Biochemist: The target is an archaeal Roadblock/LC7 domain-containing protein: MKFTTARLCGGKALMAISSDELSIDTEAAARYMESQGCAVTQADDMMAVFQWNGMEVTLYRQGKVMFFPLEDKALCIRYATEMLESLEHALP

The starting design is a 92-residue minibinder: SAEPKLSLIFSYIEEADDIIIEGKELAEANPEKKLEIQLGVIKQLEKLLPKVIKTVEEIVKEFPNDSKSIDRAFGLLGFFLTQLQRFKDAVN

This is the structural model for those sequences.
Amino acid sequence: MKFTTARLCGGKALMAISSDELSIDTEAAARYMESQGCAVTQADDMMAVFQWNGMEVTLYRQGKVMFFPLEDKALCIRYATEMLESLEHALP
Amino acid sequence: SAEPKLSLIFSYIEEADDIIIEGKELAEANPEKKLEIQLGVIKQLEKLLPKVIKTVEEIVKEFPNDSKSIDRAFGLLGFFLTQLQRFKDAVN
Repeated sequence: MKFTTARLCGGKALMAISSDELSIDTEAAARYMESQGCAVTQADDMMAVFQWNGMEVTLYRQGKVMFFPLEDKALCIRYATEMLESLEHALP
Repeated sequence: SAEPKLSLIFSYIEEADDIIIEGKELAEANPEKKLEIQLGVIKQLEKLLPKVIKTVEEIVKEFPNDSKSIDRAFGLLGFFLTQLQRFKDAVN
């Protein structure tokens, strides 16, 4: 899976944007993250927002993942890869 | 149903992301105008906000007994406001 990155929140957040067309079940992802002990603040069929690894993560159903705070592009790609691989294994 | 209007609010959130991303790219290409560009981004986001609010009001008016859709609509508005405020905070 390949990503491009984009800076948001005036440079305080990074979004990893998958080059693949994805359709993520964001409600199922939120339930899974909650089962793993992450606080979920928002979840619907378009996005999920939860705390993970000391950051706020916003997961969009099309496979964009935003991390706040995060400014390191290499970590952004690593975290997005880890996140989406975990969801792929955990979700049907 | 409220689903088309909820999707419209989400499309405004995605438009806001694009405005911020494009503004960051423009500021990097023109560092001497960074503050001017950042203030322009805020102005563009504030033009979207009335559209988000109007759509939330339409959901409340047209579907007053659909508490799930109303909760989702206010959740999306809250997300938009948080993103806007985080951008403003980063400019200062």

Where do they meet?

Structural biologist: Binder helices 1 and 3 lie across the target's strands and adjoining loops. The target offers hydrophobic side chains, including L8, M47 and Y60, alongside charged ones such as R7, D44 and E56. All structures and binding outcomes here are computed rather than measured.

Biochemist: Binder F10 rests against target M46, M47 and Y60, and binder F87 against target C9 and G10. Does F10T/F87Y do anything to binding?

Structural biologist: Yes, it greatly weakens predicted binding, leaving no reliable pose. Threonine may be too small to replace the ring, though the edits aren't separated.

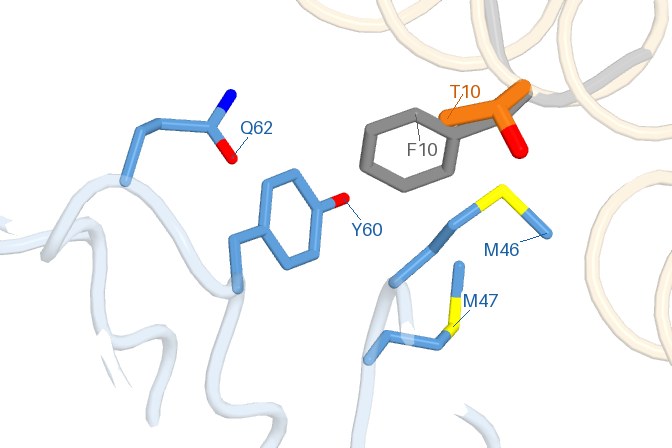
F10T overlaid on the parent pose, with the old side chain gray, the new one orange, and target M46, M47, Y60 and Q62 blue. Dashes in these pictures mark polar contacts in a single prediction; the description keeps to bonds found in a majority of the models.

Biochemist: Binder D17 touches target L8 and hydrogen-bonds to Y60, while binder R86 touches target C9 and F68 and pairs with E56. How does D17P/R86S stack up against the parent sequence?

Structural biologist: Far behind in the predictions, with no convincing placement. Proline probably disturbs helix 1, and serine cannot preserve the salt bridge.

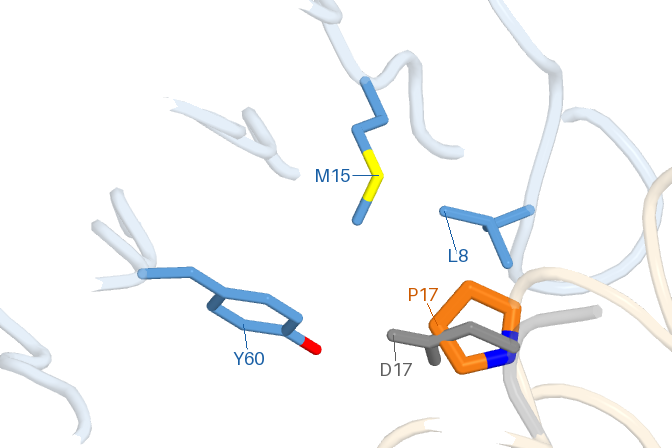
D17P overlaid on the parent pose, near target L8, M15 and Y60.

Biochemist: Does R86L/F87W, replacing two neighbors of target C9, compromise recognition?

Structural biologist: Yes, predicted recognition suffers badly, and the pose is uncertain. Leucine cannot pair with target E56, and tryptophan may crowd the loop; either could be responsible.

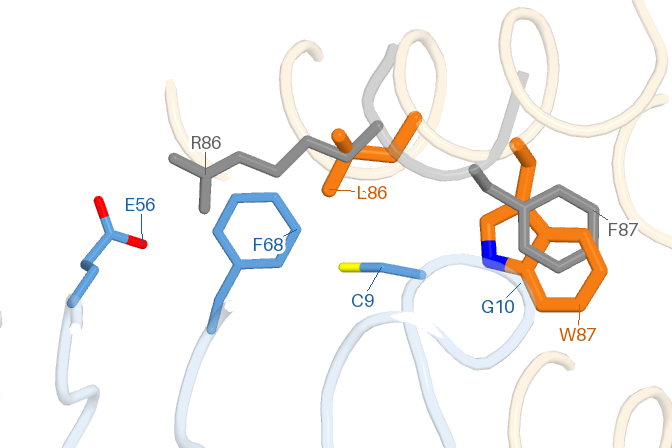
R86L/F87W overlaid on the parent pose, near target C9, G10, E56 and F68.

Biochemist: Binder K24 lies against target R7. What does K24N do to binding?

Structural biologist: It greatly strengthens predicted binding, and this variant becomes the parent sequence. Asparagine stays against target R7 and hydrogen-bonds to its backbone, while binder E28 gains a salt bridge to the same arginine. Those bonds probably help, as may removing a positive charge beside another.

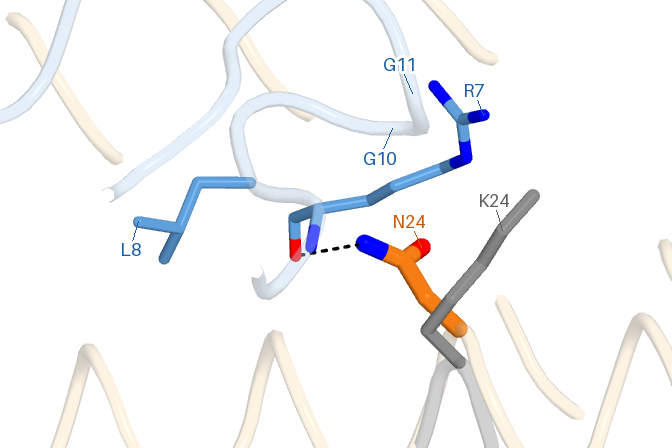
K24N beside target R7, L8, G10 and G11.

Biochemist: Binder I20 and I21 both touch target L8, and I21 also meets target A6. Would I20M/I21D count as affinity-maturing?

Structural biologist: Yes, predicted affinity rises, and both edits carry forward. Methionine retains target L8; aspartate touches target A6 and hydrogen-bonds to the backbone of R7. Binder Q83 and A90 pick up target M66 and K12 respectively, while binder F79 loses target V49. The exposed backbone may suit a polar partner, but neither edit earns the credit alone.

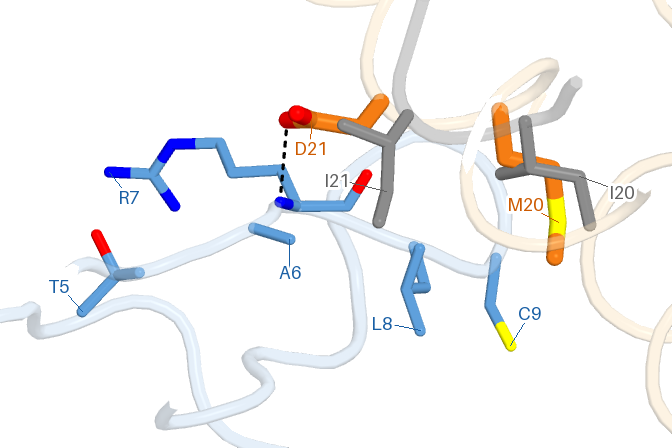
I20M/I21D beside target A6, R7 and L8.

Biochemist: Binder E28 pairs with target R7, and binder F79 covers target M47, T58 and M66. Does E28K/F79I affect binding at all?

Structural biologist: Yes, modelled binding falls sharply, and no dependable complex emerges. Lysine could repel the arginine, while isoleucine may cover less of the strand surface than a ring.

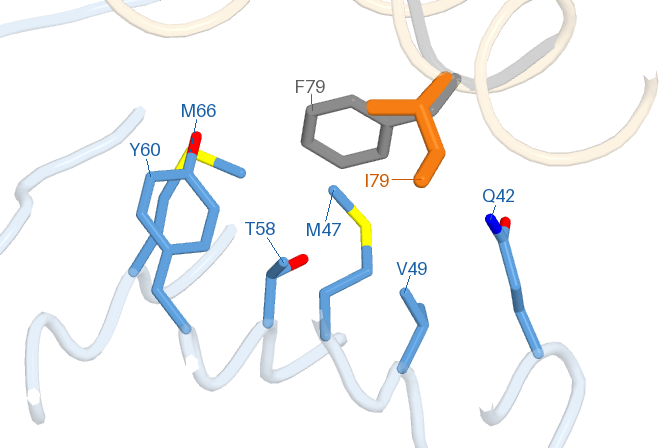
F79I overlaid on the parent pose, near target M47, V49, T58 and M66.

Biochemist: Binder N24 contacts target R7, and binder L76 contacts target M47. How does N24A/L76Y compare with the parent sequence?

Structural biologist: It comes out ahead on predicted binding and becomes the parent sequence. Tyrosine spreads over target D44, M46 and M47, hydrogen-bonding to D44. Binder R72 gains a salt bridge to that aspartate, and binder F79 recovers target V49. Meanwhile, alanine only grazes target R7, binder E28 loses its bridge, and binder F10 loses target Q62. The gains around the tyrosine plausibly outweigh those losses, though the edits come together.

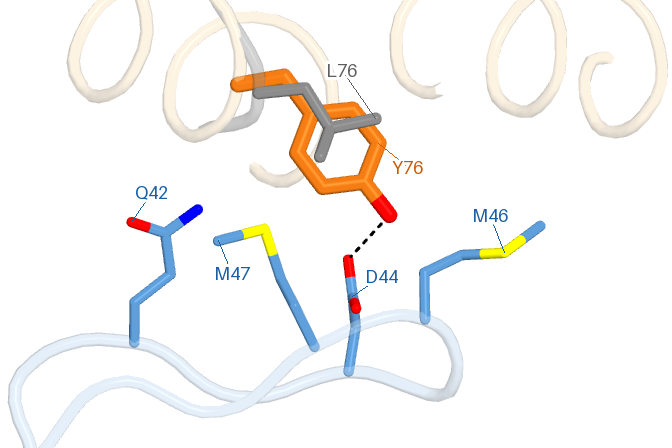
L76Y beside target Q42, D44, M46 and M47.

Biochemist: Binder R86 still meets target C9, F68 and E56. Does R86Y alone compromise recognition?

Structural biologist: Yes, severely in the prediction, which gives no trustworthy pose. This isolates the arginine's importance: its flexible stem and positive tip probably combine packing and charge pairing in a way tyrosine cannot.

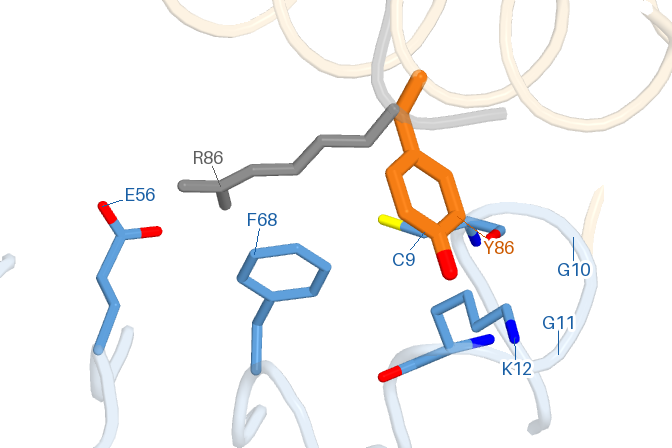
R86Y overlaid on the parent pose, near target C9, E56 and F68.

Biochemist: Binder M20 touches target L8, and binder F79 covers target M47, V49, T58 and M66. What does M20E/F79R do to binding?

Structural biologist: Computed binding weakens drastically, without a settled pose. Both edits put charge at hydrophobic contacts, and burying arginine on the strands may be especially costly.

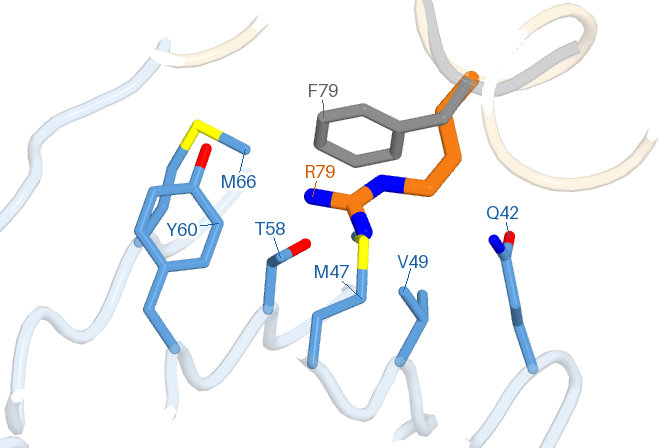
F79R overlaid on the parent pose, near target M47, V49, T58 and M66.

Biochemist: Binder R72 forms salt bridges with target D44 and D45, and binder F87 meets target C9 and G10. Would R72Y/F87Y mature affinity?

Structural biologist: No, predicted affinity stays flat, so the parent sequence stands. Binder Y72 touches target D44 and hydrogen-bonds to E27, perhaps offsetting the lost bridges. Binder Y87 keeps the loop contacts, which suggests F10T is the main problem in F10T/F87Y.

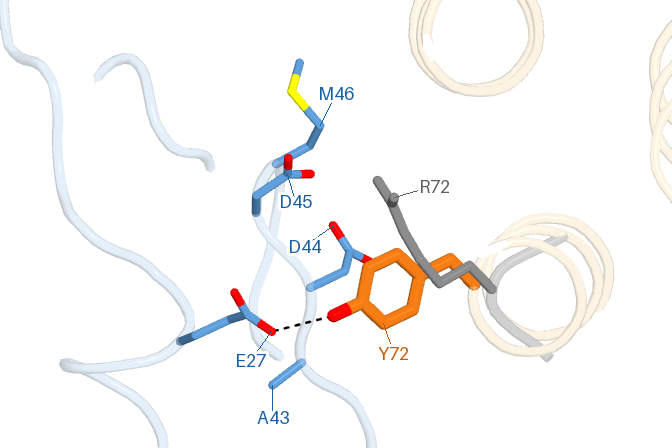
R72Y beside target E27, D44 and D45.

Biochemist: Does M20V, shortening the side chain that meets target L8, do anything to binding?

Structural biologist: Yes, it weakens predicted binding greatly. Valine loses target L8 and only brushes R7, so it probably lacks the necessary reach. Binder F79 also loses target V49, although that happens in the favorable I20M/I21D variant too.

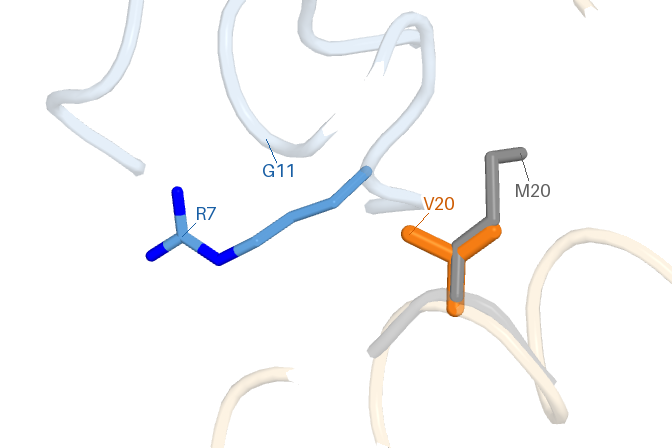
M20V near target R7 and G11, with the parent binder overlaid on the new pose.

Biochemist: Binder M20 rests on target L8, while binder D21 meets target A6 and the backbone of R7. How does M20E/D21A stack up?

Structural biologist: Roughly level in predicted binding, and it isn't kept. Glutamate still reaches target L8 and hydrogen-bonds to the backbone of C9. Binder A21 makes little contact, but binder A24 settles against target R7. Reach seems to matter more than hydrophobicity at position 20, pointing to F79R as the likelier liability in M20E/F79R.

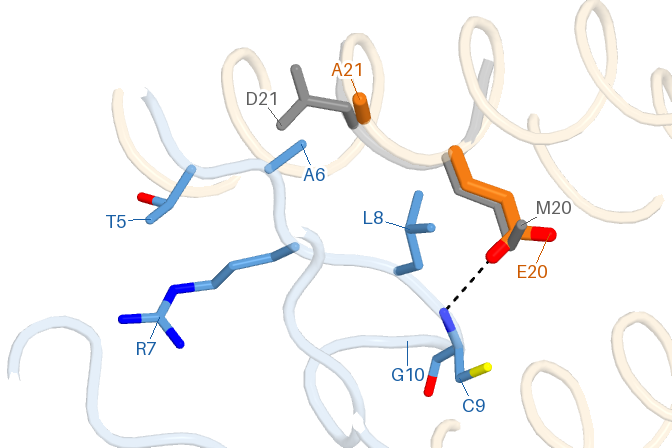
M20E/D21A beside target A6, R7, L8 and C9.

Biochemist: Binder D17 touches target L8 and hydrogen-bonds to Y60. Does D17F compromise recognition?

Structural biologist: Yes, modelled recognition worsens. The ring contacts target L8, M15, Y60 and M66, but the hydrogen bond disappears and binder Q83 loses target M66. Broader hydrophobic contact apparently fails to repay those losses.

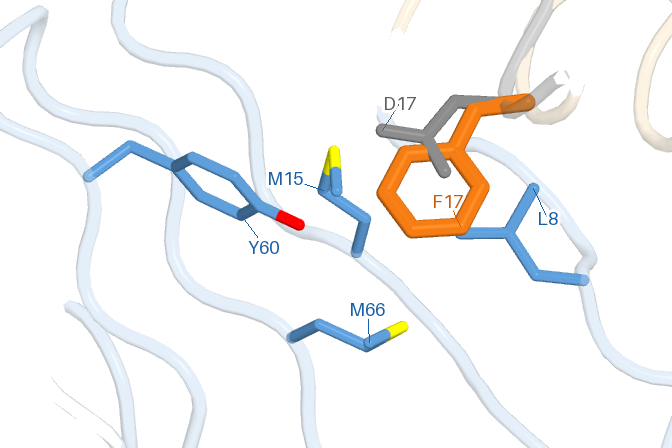
D17F beside target L8, M15, Y60 and M66.

Biochemist: Binder Y76 lies over target M46 and M47 and hydrogen-bonds to D44. What does Y76F do to binding?

Structural biologist: Nothing notable; predicted binding holds steady, and tyrosine stays. Phenylalanine touches the same residues without the hydrogen bond, suggesting that the ring matters more than its hydroxyl.

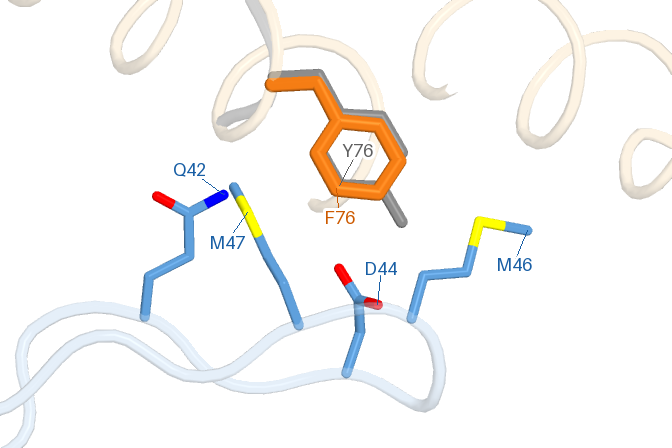
Y76F beside target D44, M46 and M47.

Biochemist: Binder E3 sits near the like-charged target D45, and binder Q83 touches target M66. Would E3Q/Q83L be affinity-maturing?

Structural biologist: No, expected affinity is about unchanged, and neither edit is kept. Glutamine removes the like charge but scarcely reaches target M46, leucine retains target M66, and binder D21 loses its hydrogen bond. These effects may be small or may cancel.

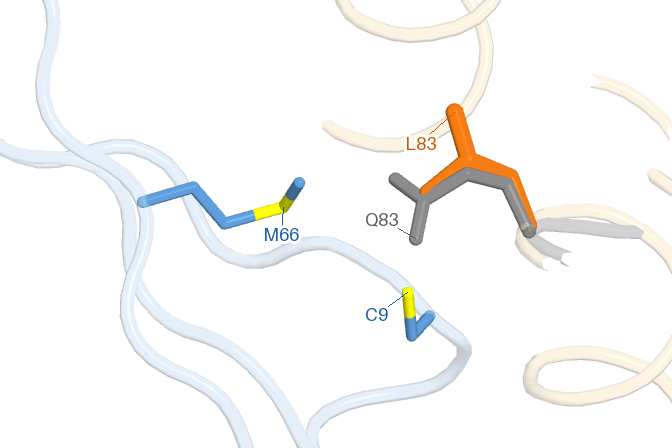
Q83L beside target C9 and M66.

Biochemist: Binder D17 and D21 hydrogen-bond to target Y60 and the R7 backbone, respectively. Does D17I/D21N change binding at all?

Structural biologist: Yes, predicted binding weakens. Asparagine preserves the backbone bond, whereas isoleucine touches target L8, M15 and Y60 without hydrogen bonding. Binder Q83 again loses target M66. The resemblance to D17F suggests that position 17 is responsible.

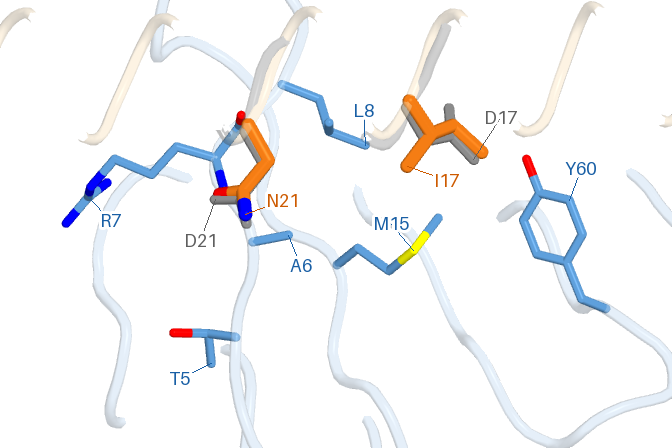
D17I/D21N beside target A6, R7, L8, M15 and Y60.

Biochemist: How does D21A alone, replacing the aspartate against target A6 and R7, compare with the parent sequence?

Structural biologist: About level in computed binding, so aspartate stays. Alanine loses the backbone bond and only skims the strand, while binder A24 gains contact with target R7. The bond seems dispensable or compensated. This also suggests that M20E is nearly neutral in M20E/D21A.

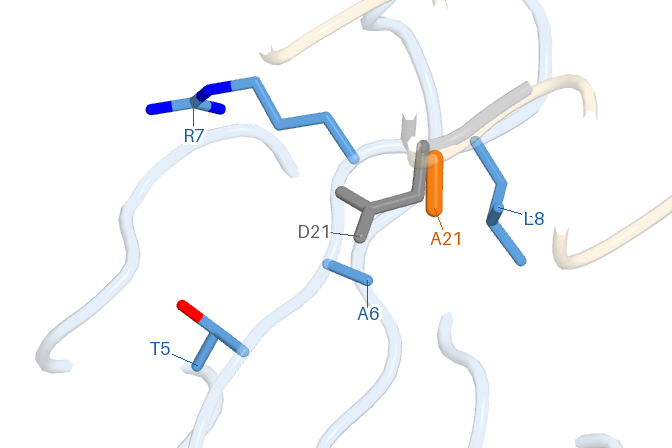
D21A beside target T5, A6, R7 and L8.

Biochemist: Binder F10 contacts target M46, M47 and Y60, and binder R86 pairs with target E56. Does F10Y/R86N compromise recognition?

Structural biologist: Yes, predicted recognition is far poorer, and the binder cannot be placed reliably. Losing the arginine could suffice, as R86Y suggests, so the effect of the added hydroxyl at position 10 remains unknown.

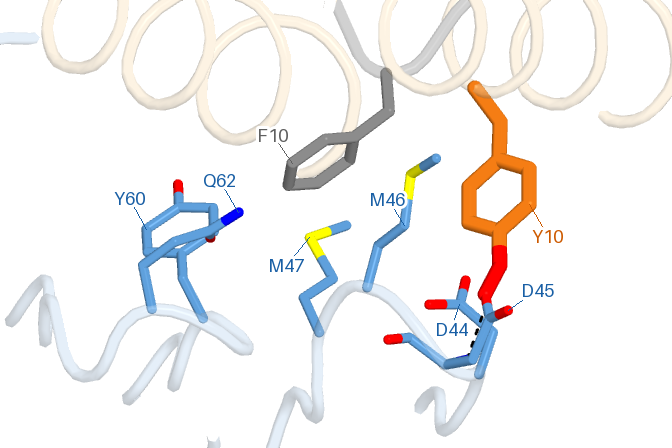
F10Y near target M46, M47, Y60 and Q62.

Biochemist: The backbone of binder G75 hydrogen-bonds to target Q42, and binder A90 touches target G10 and K12. What does G75T/A90W do to binding?

Structural biologist: It sharply weakens modelled binding. Threonine touches target Q42 without that bond, tryptophan keeps target K12 but loses G10, and binder F79 loses target V49. Extra bulk at either position may keep helix 3 from seating closely.

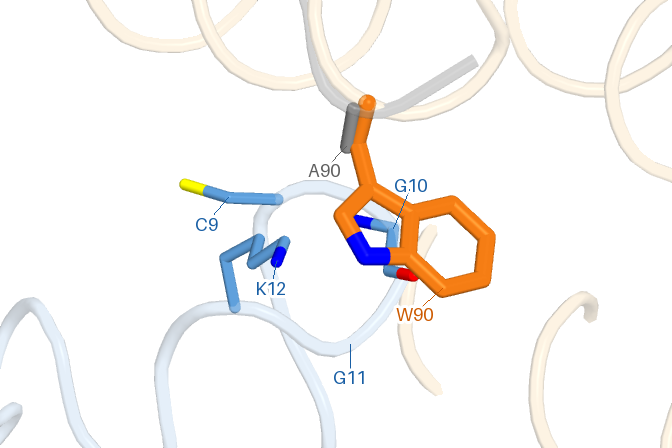
A90W beside target C9, G10, G11 and K12.

Biochemist: Which variant ranks best overall?

Structural biologist: The one carrying I20M/I21D/K24A/L76Y relative to the start, with far better predicted binding and a confidently modelled interface: SAEPKLSLIFSYIEEADDIMDEGAELAEANPEKKLEIQLGVIKQLEKLLPKVIKTVEEIVKEFPNDSKSIDRAFGYLGFFLTQLQRFKDAVN

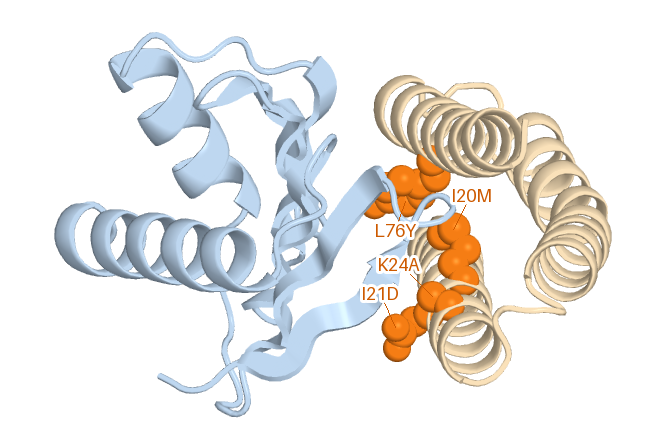
The whole final complex, with the target pale blue, the binder pale orange, and side chains that differ from the start as orange spheres.

Biochemist: What does this target want from a binder?

Structural biologist: The predictions favor aromatic rings at binder positions 10, 76 and 79, gathered around target M47, although the evidence for 10 and 79 comes from paired edits. Tyrosine and phenylalanine serve about equally at 76, and apparently at 87. Single edits support binder R86 against target E56, binder D17 against target Y60, and a side chain at 20 long enough to reach target L8.

Beside target R7, they favor a small, uncharged residue over lysine at binder position 24, while positions 3, 21, 72 and 83 appear more forgiving. They argue against replacing binder R86, making 17 hydrophobic or shortening 20 to valine. Less directly, they warn against putting charge at 79 or enlarging 75 and 90 together, where small residues seem to let helix 3 lie close to the target.